# Varying an antibody Fv against a DUF2283 protein

The starting design is an antibody Fv modelled against the strands of a DUF2283 domain-containing protein from Methanosarcinaceae. Every structure and binding outcome here is computed, not measured.

Target: MVQKVISRKGDTSDYDMENDSFFAYSSKMKYKSSIDINGIILDVAEDNSIMGVEILDVSNRLGVSKFDMKNYKSLEMTVDISENVIEVEITFGILKRNRPIPHVVAATALNSMHLPEGSGSLAVVA

Starting design: VH: QVQLVQSGAEVKKPGASVKVSCKASGYTYPNDVIHWVRQAPGQGLEWMGRILLADDFAKYAPRLQDRVTMTRDTSTSTVYMELSSLRSEDTAVYYCARSDPENPVSMAYWGQGTTVTVSS VL: DVVMTQSPLSLPVTLGQPASISCKSSQSLEDETGWINLNWFQQRPGQSPRRLIYEVSNRSSGVPDRFSGSGSGTDFTLKISRVEAEDVGVYYCMQALQGLATFGQGTRLEIK

Predicted complex (target, then binder):
Amino acid sequence: MVQKVISRKGDTSDYDMENDSFFAYSSKMKYKSSIDINGIILDVAEDNSIMGVEILDVSNRLGVSKFDMKNYKSLEMTVDISENVIEVEITFGILKRNRPIPHVVAATALNSMHLPEGSGSLAVVA
Amino acid sequence: QVQLVQSGAEVKKPGASVKVSCKASGYTYPNDVIHWVRQAPGQGLEWMGRILLADDFAKYAPRLQDRVTMTRDTSTSTVYMELSSLRSEDTAVYYCARSDPENPVSMAYWGQGTTVTVSS
Amino acid sequence: DVVMTQSPLSLPVTLGQPASISCKSSQSLEDETGWINLNWFQQRPGQSPRRLIYEVSNRSSGVPDRFSGSGSGTDFTLKISRVEAEDVGVYYCMQALQGLATFGQGTRLEIK
Repeated sequence: MVQKVISRKGDTSDYDMENDSFFAYSSKMKYKSSIDINGIILDVAEDNSIMGVEILDVSNRLGVSKFDMKNYKSLEMTVDISENVIEVEITFGILKRNRPIPHVVAATALNSMHLPEGSGSLAVVA
Repeated sequence: QVQLVQSGAEVKKPGASVKVSCKASGYTYPNDVIHWVRQAPGQGLEWMGRILLADDFAKYAPRLQDRVTMTRDTSTSTVYMELSSLRSEDTAVYYCARSDPENPVSMAYWGQGTTVTVSS
Repeated sequence: DVVMTQSPLSLPVTLGQPASISCKSSQSLEDETGWINLNWFQQRPGQSPRRLIYEVSNRSSGVPDRFSGSGSGTDFTLKISRVEAEDVGVYYCMQALQGLATFGQGTRLEIK
């Protein structure tokens, strides 16, 4: 069975400037576990859908200042899970001179936990 | 100064593969992206995909994703695009293009192009 | 897939006169924040493309102010207020919704 993209709108997000971490979640879901994909942490709900994301060292990873991160406007994340590989791509819109400038980060990891194949997305507007 | 210098022209048989290089000079950006775009004779531009240099992560046009691979070599500041299972309709000029800091799909800087001819 | 349709495909223009090129997308190019990644490129005969306009209306460095872009939703326009001989070439619009780019078919501008 091929599972299609499960799209969600996050209802909670924040940038923690002290720890330089970002998170976004859909609070409507029941948390089950997290998967660390090279500093991009995916939060998995009980139905195996992606309910959230946490990004450590986020300003350095995006190549922006911590001050710039306070100006984030949006996040769009896609996750593609295959038999052997998990791929995640995240686009942040960060305001510069009143325009959201896209900043993209991505990571790949082995699907060593044998998560079900499929695609998911998460979007948040701040 | 940003410059993109591509490898030379190639002639290939159907069924073969081609690997085109694009050497980038100048500084790196946090949002540094290389795109590949091709143009068949007398035709328009076709986007093939792009590679995120910092993350070594590529995304491809759906029509080509089964045949195209993009890679980088940070030691030589070079990006490669490999297209396999070549057909006559793959005859084209292949361009690499590089983003600028404000937009990863802006394609602000372009290479000189590499002609690939696939003879039937 | 997002389809970009340009018109006209061939545009003969008298020197010094204005020119206008239309680009229409098969779906809205606005993201959830209202941001639009619609770009215009110029390819002179025998040369690589160069970027003219990014994000609908921003001119790239070195592009003369006789070039302007506008539009929203699905309808976008590139205008040249006074065509000069150096403007001969093919013009392409390009969208990049969700990280996947597509070009229009191109508009060939010629001096008549």

Numbering runs sequentially along each chain; binder residues are labelled VH or VL, and unlabelled ones are the target's.

CDR-H2 lies across the strands, with VH Leu52, VH Asp55 and VH Phe57 covering Val104 through Ala106, while VH Arg50 and VH Lys59 pair with Glu89. VH Pro104 and VL Trp35 meet at Pro102, and VH Glu102 reaches Arg97. VL Glu32 forms a salt bridge to Lys9 and also lies near the like-charged Glu76.

## 1. VH Arg50

This mutant has glutamine in place of VH Arg50, a partner of Glu89. The thing to know is that it weakens the predicted interaction. No reliable pose emerges, but a neutral amide presumably cannot replace the salt bridge.

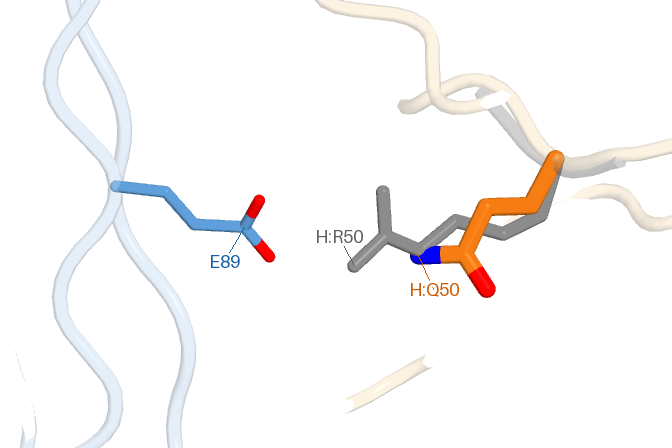
Glutamine (orange) in place of VH Arg50 (gray), overlaid on the starting pose beside target Glu89 (blue). The close-ups each come from a single predicted structure, whose polar contacts are dashed; the description keeps to bonds found in a majority of the models.

## 2. VH Asp55, VH Glu102 and VL Glu32

Tyrosine goes in place of VH Asp55, methionine in place of VH Glu102 and tyrosine in place of VL Glu32. These acids engage the Ala106 backbone, Arg97 and Lys9, respectively. Introduced together, the changes impair modelled binding. With the pose uncertain, none can be singled out.

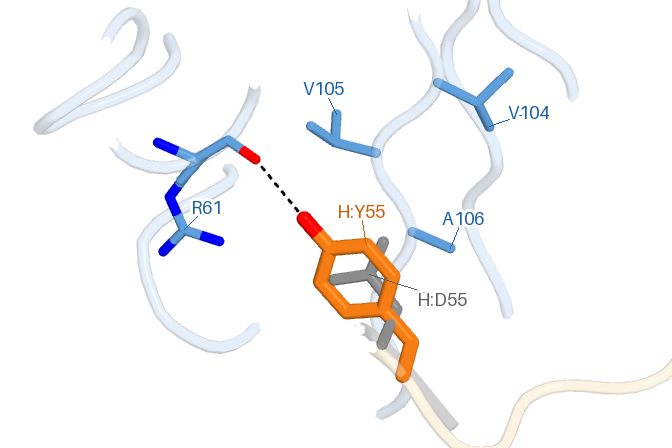
Tyrosine in place of VH Asp55, with target Arg61 and Val104 through Ala106.

## 3. VH Asp55

Alanine goes in place of VH Asp55, which rests against Val105 and Ala106 and hydrogen-bonds to the latter's backbone. With alanine installed, the Fv is expected to be an inferior binder. Its placement is unresolved, though a methyl group could not keep that bond.

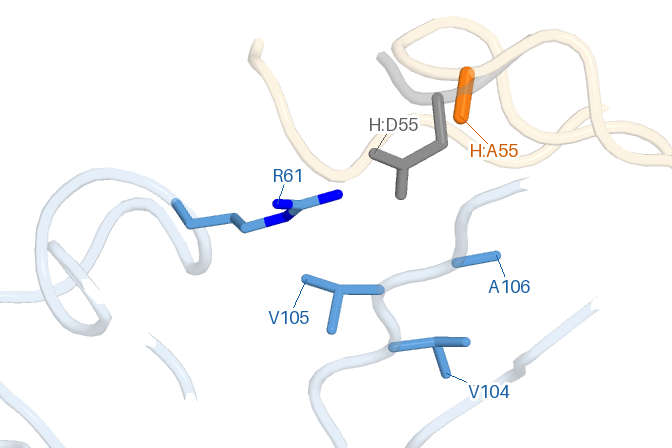
Alanine in place of VH Asp55, overlaid on the starting pose near target Val105 and Ala106.

## 4. VH Pro30

Here glutamate stands in place of VH Pro30, which touches Gly63. The change yields a looser binder in the prediction, without a trustworthy pose. Proline's rigidity may help shape CDR-H1.

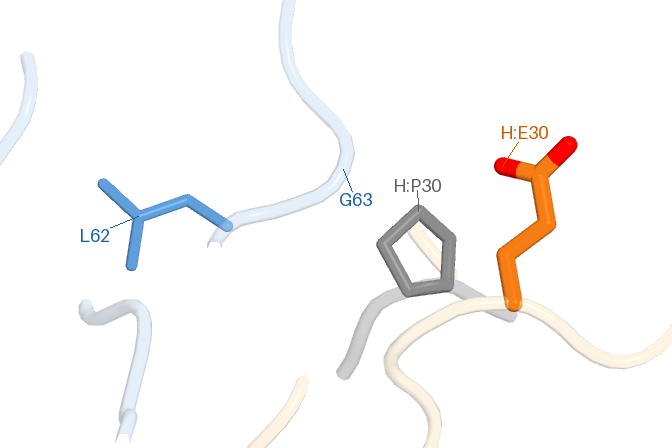
Glutamate in place of VH Pro30, with target Leu62 and Gly63.

## 5. VH Phe57

Glutamine goes in place of VH Phe57, whose ring lies over Glu87, Glu89 and Ala106. The computed outcome is a loss of binding strength. The new contacts are uncertain, but a flexible amide probably covers this surface less well than a ring.

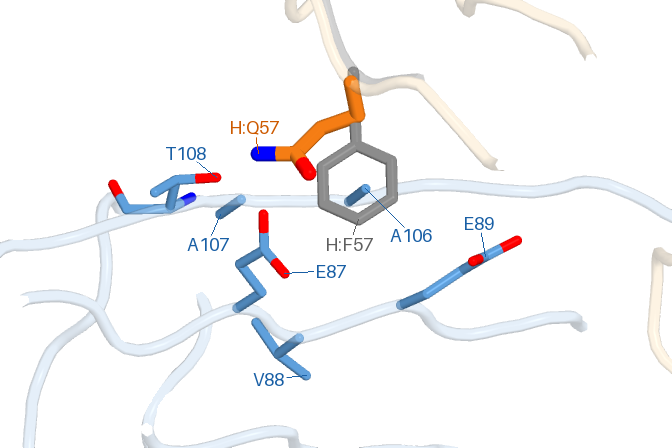
Glutamine in place of VH Phe57, overlaid on the starting pose near target Glu87, Glu89 and Ala106.

## 6. VH Glu102

This mutant carries alanine in place of VH Glu102, the partner of Arg97. The takeaway is that predicted binding deteriorates. No dependable pose results; the missing charge pair is the likely cause.

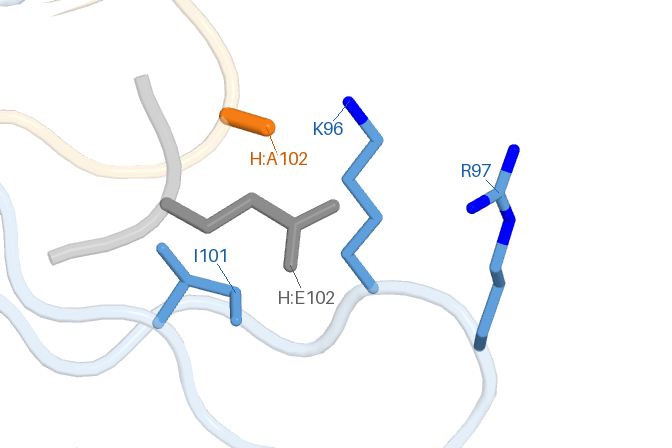
Alanine in place of VH Glu102, with target Lys96, Arg97 and Ile101.

## 7. VH Phe57 again

Now isoleucine sits in place of VH Phe57, the ring over Glu87, Glu89 and Ala106. The point to note is that the modelled interaction weakens. The pose is unsettled, but since glutamine also loses ground, the ring's broad shape may matter beyond its hydrophobicity.

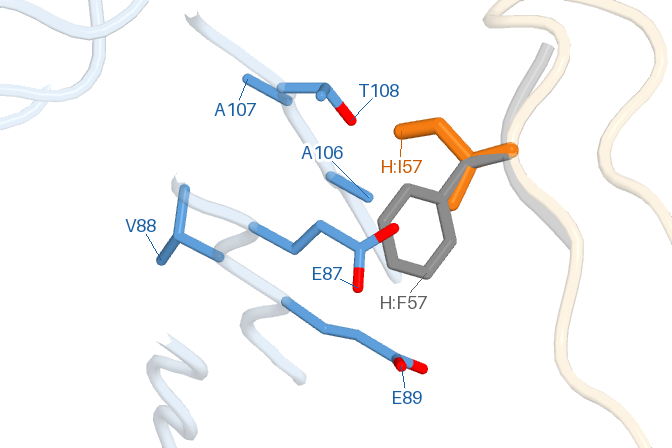
Isoleucine in place of VH Phe57, overlaid on the starting pose near target Glu87, Glu89 and Ala106.

## 8. VH Asp55, VH Asn103 and VL Asn58

Asparagine goes in place of VH Asp55, phenylalanine in place of VH Asn103 and leucine in place of VL Asn58. The aspartate bonds to the Ala106 backbone; the old asparagines only graze Pro102 and Arg99, respectively. When introduced, these changes impair predicted binding. Without a credible pose, the cause stays open.

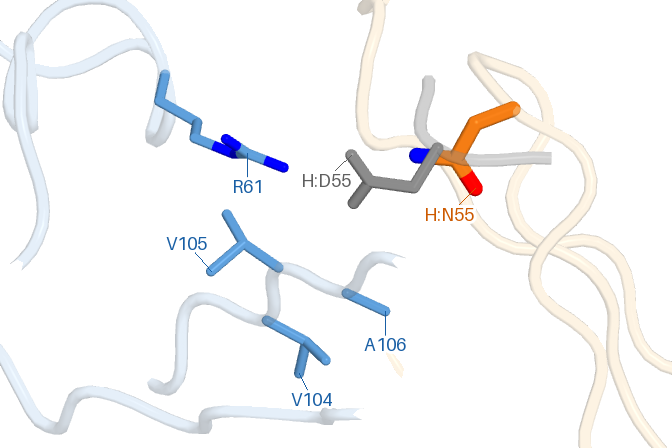
Asparagine in place of VH Asp55, overlaid on the starting pose near target Arg61 and Ala106.

## 9. VH Pro104

Isoleucine goes in place of VH Pro104, which leans on Pro102. With it installed, the Fv is predicted to be a poorer binder. The model cannot place it reliably; perhaps proline holds CDR-H3 in a fitting shape.

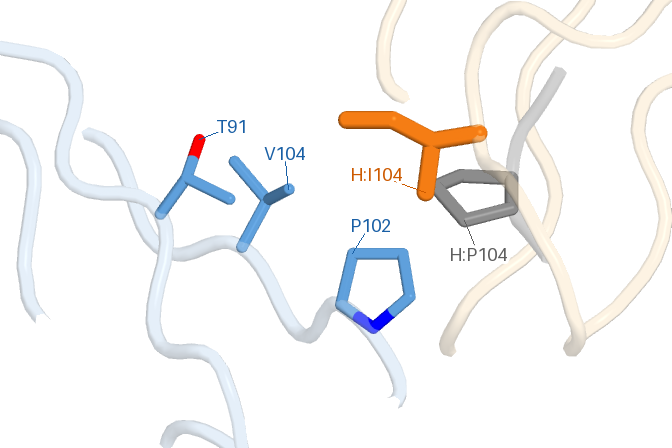
Isoleucine in place of VH Pro104, with target Thr91, Pro102 and Val104.

## 10. VH Asn31, VH Arg50 and VH Lys59

This mutant has phenylalanine in place of VH Asn31, proline in place of VH Arg50 and histidine in place of VH Lys59. The asparagine touches His103, and both basic residues pair with Glu89. The combination yields a looser computed binder, so the starting design remains the current lead. The pose is doubtful, though losing the arginine plausibly contributes, as in mutant 1.

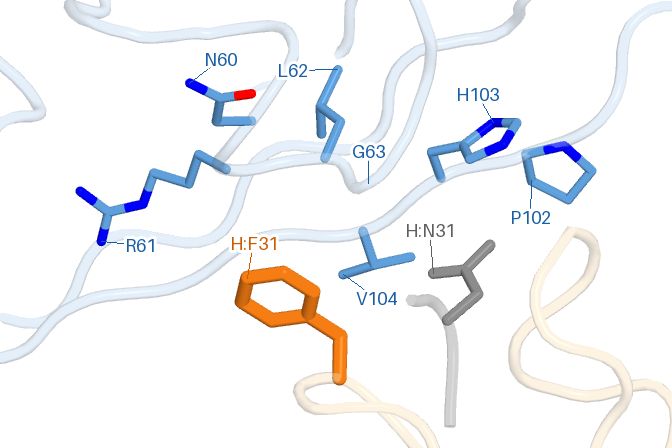
Phenylalanine in place of VH Asn31, overlaid on the starting pose near target Arg61, His103 and Val104.

## 11. VL Asp31

Serine goes in place of VL Asp31, which makes no consistent target contact. The outcome is a large improvement in predicted binding, and this mutant becomes the current lead.

The serine hydrogen-bonds to Glu76, as does the backbone of VL Thr33. That threonine also meets Ser74 and VL Glu32 meets Ala123, while VH Pro30 leaves Gly63. The aspartate probably repels Glu76, whereas a neutral hydroxyl lets CDR-L1 settle in.

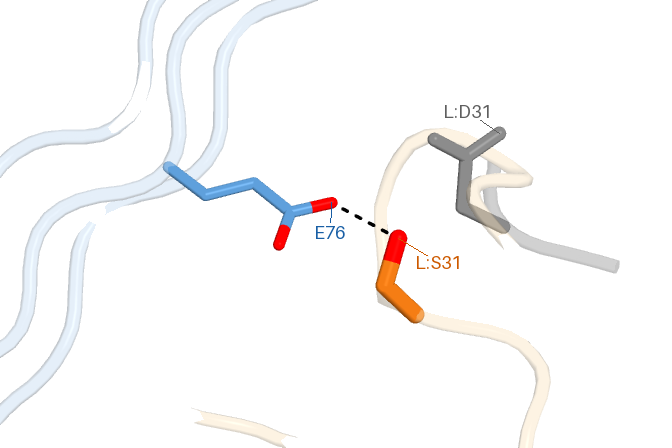
Serine in place of VL Asp31, with target Glu76.

## 12. VH Phe57, VL Tyr54 and VL Glu55

Isoleucine goes in place of VH Phe57, alanine in place of VL Tyr54 and phenylalanine in place of VL Glu55. In the current lead, VH Phe57 covers Glu87, Ala106 and Ala107; the framework tyrosine brushes Arg99, with which the glutamate pairs. Here the takeaway is that modelled binding deteriorates sharply.

The Fv shifts: isoleucine touches Thr108, the new phenylalanine touches Pro102, and alanine finds no steady partner. VH Leu52 leaves Val104, and Arg99 loses its bridges to both VL Glu55 and VH Glu102. Lost packing and charge pairing probably both contribute.

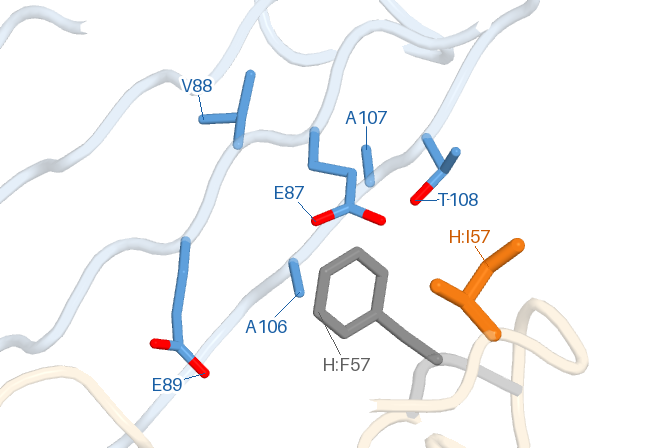
Isoleucine in place of VH Phe57, with target Glu87, Ala106, Ala107 and Thr108.

## 13. VH Pro101, VL Trp35 and VL Tyr54

Tyrosine goes in place of VH Pro101, isoleucine in place of VL Trp35 and glutamate in place of VL Tyr54. The tryptophan spans Pro100 and Pro102; the proline skims Ile101 and Pro102, and the old tyrosine skims Arg99. What matters is that the predicted interaction weakens.

Isoleucine keeps only Pro100, the new tyrosine grazes Lys96, and glutamate holds nothing steadily. VH Pro104 slides from Pro102 to His103 and VL Asn58 meets Arg99, but VH Glu102 loses Arg99 and VL Ser31 its bond to Glu76. Removing the broad indole may contribute, though it is not tested alone.

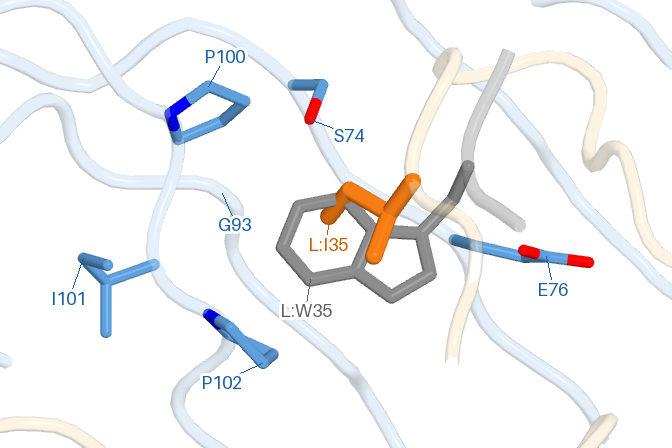
Isoleucine in place of VL Trp35, with target Gly93 and Pro100 through Pro102.

## 14. VH Asn31, VH Val33 and VH Val105

Serine goes in place of VH Asn31, methionine in place of VH Val33 and tyrosine in place of VH Val105. In the current lead, the asparagine bonds to the Arg61 backbone, and neither valine makes lasting contact. Introduced together, the changes improve predicted binding, and all are carried forward.

Serine hydrogen-bonds to the Val104 backbone, methionine and tyrosine press against Val104, and tyrosine also touches and hydrogen-bonds to Thr91. VH Pro30 gains Leu62 and Gly63, and VH Phe57 gains Val88, while VH Lys59 releases Glu89. The longer side chains likely fill space around Val104, but the credit belongs to the set.

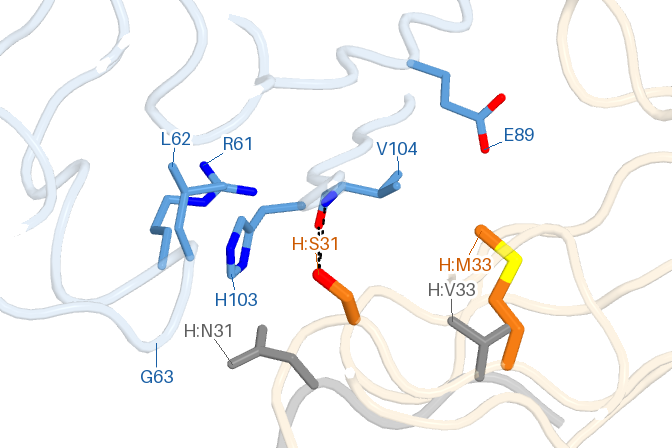
Serine in place of VH Asn31 and methionine in place of VH Val33, with target Arg61, Glu89 and Val104.

## 15. VH Met33

Aspartate goes in place of VH Met33, which rests on Val104. With it installed, the Fv is expected to be a far poorer binder than the current lead.

Aspartate makes no stable contact. VH Leu52 loses Val105 and VH Phe57 loses Val88 and Glu89, although VH Lys59 and VH Tyr105 gain polar links to Glu89. Valine also lacks contact here, so the large penalty may reflect an acid placed near hydrophobic Val104 and negative Glu89.

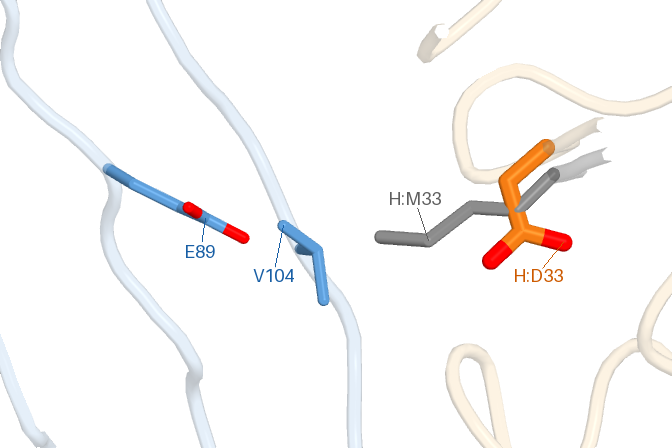
Aspartate in place of VH Met33, with target Glu89 and Val104.

## What this target wants

The best design is mutant 14, predicted to bind far better than the start. It carries VL Ser31, VH Ser31, VH Met33 and VH Tyr105.

Final design: VH: QVQLVQSGAEVKKPGASVKVSCKASGYTYPSDMIHWVRQAPGQGLEWMGRILLADDFAKYAPRLQDRVTMTRDTSTSTVYMELSSLRSEDTAVYYCARSDPENPYSMAYWGQGTTVTVSS VL: DVVMTQSPLSLPVTLGQPASISCKSSQSLESETGWINLNWFQQRPGQSPRRLIYEVSNRSSGVPDRFSGSGSGTDFTLKISRVEAEDVGVYYCMQALQGLATFGQGTRLEIK

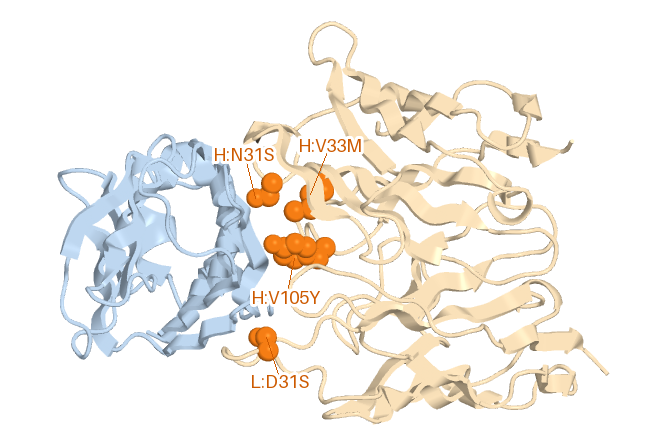
The final complex, with the target pale blue, the binder pale orange and side chains that differ from the start as orange spheres.

The predictions favor hydrophobic cover around Val104, supplied by VH Met33, VH Leu52, VH Pro104 and VH Tyr105. They favor an aromatic ring at VH 57 over Glu87 and Ala106, proline at VH 30 and, less certainly, tryptophan at VL 35 against Pro102.

Around that core they favor matched charges: VH Arg50 with Glu89, VH Asp55 with Arg61 and the Ala106 backbone, VH Glu102 with Arg97 and Arg99, and VL Glu55 with Arg99. A small, neutral hydrogen-bond donor suits VL 31, opposite Glu76.

They disfavor aspartate at VL 31 or VH 33, stripping those matched charges, and trading the interface rings for side chains that cannot cover the same surface.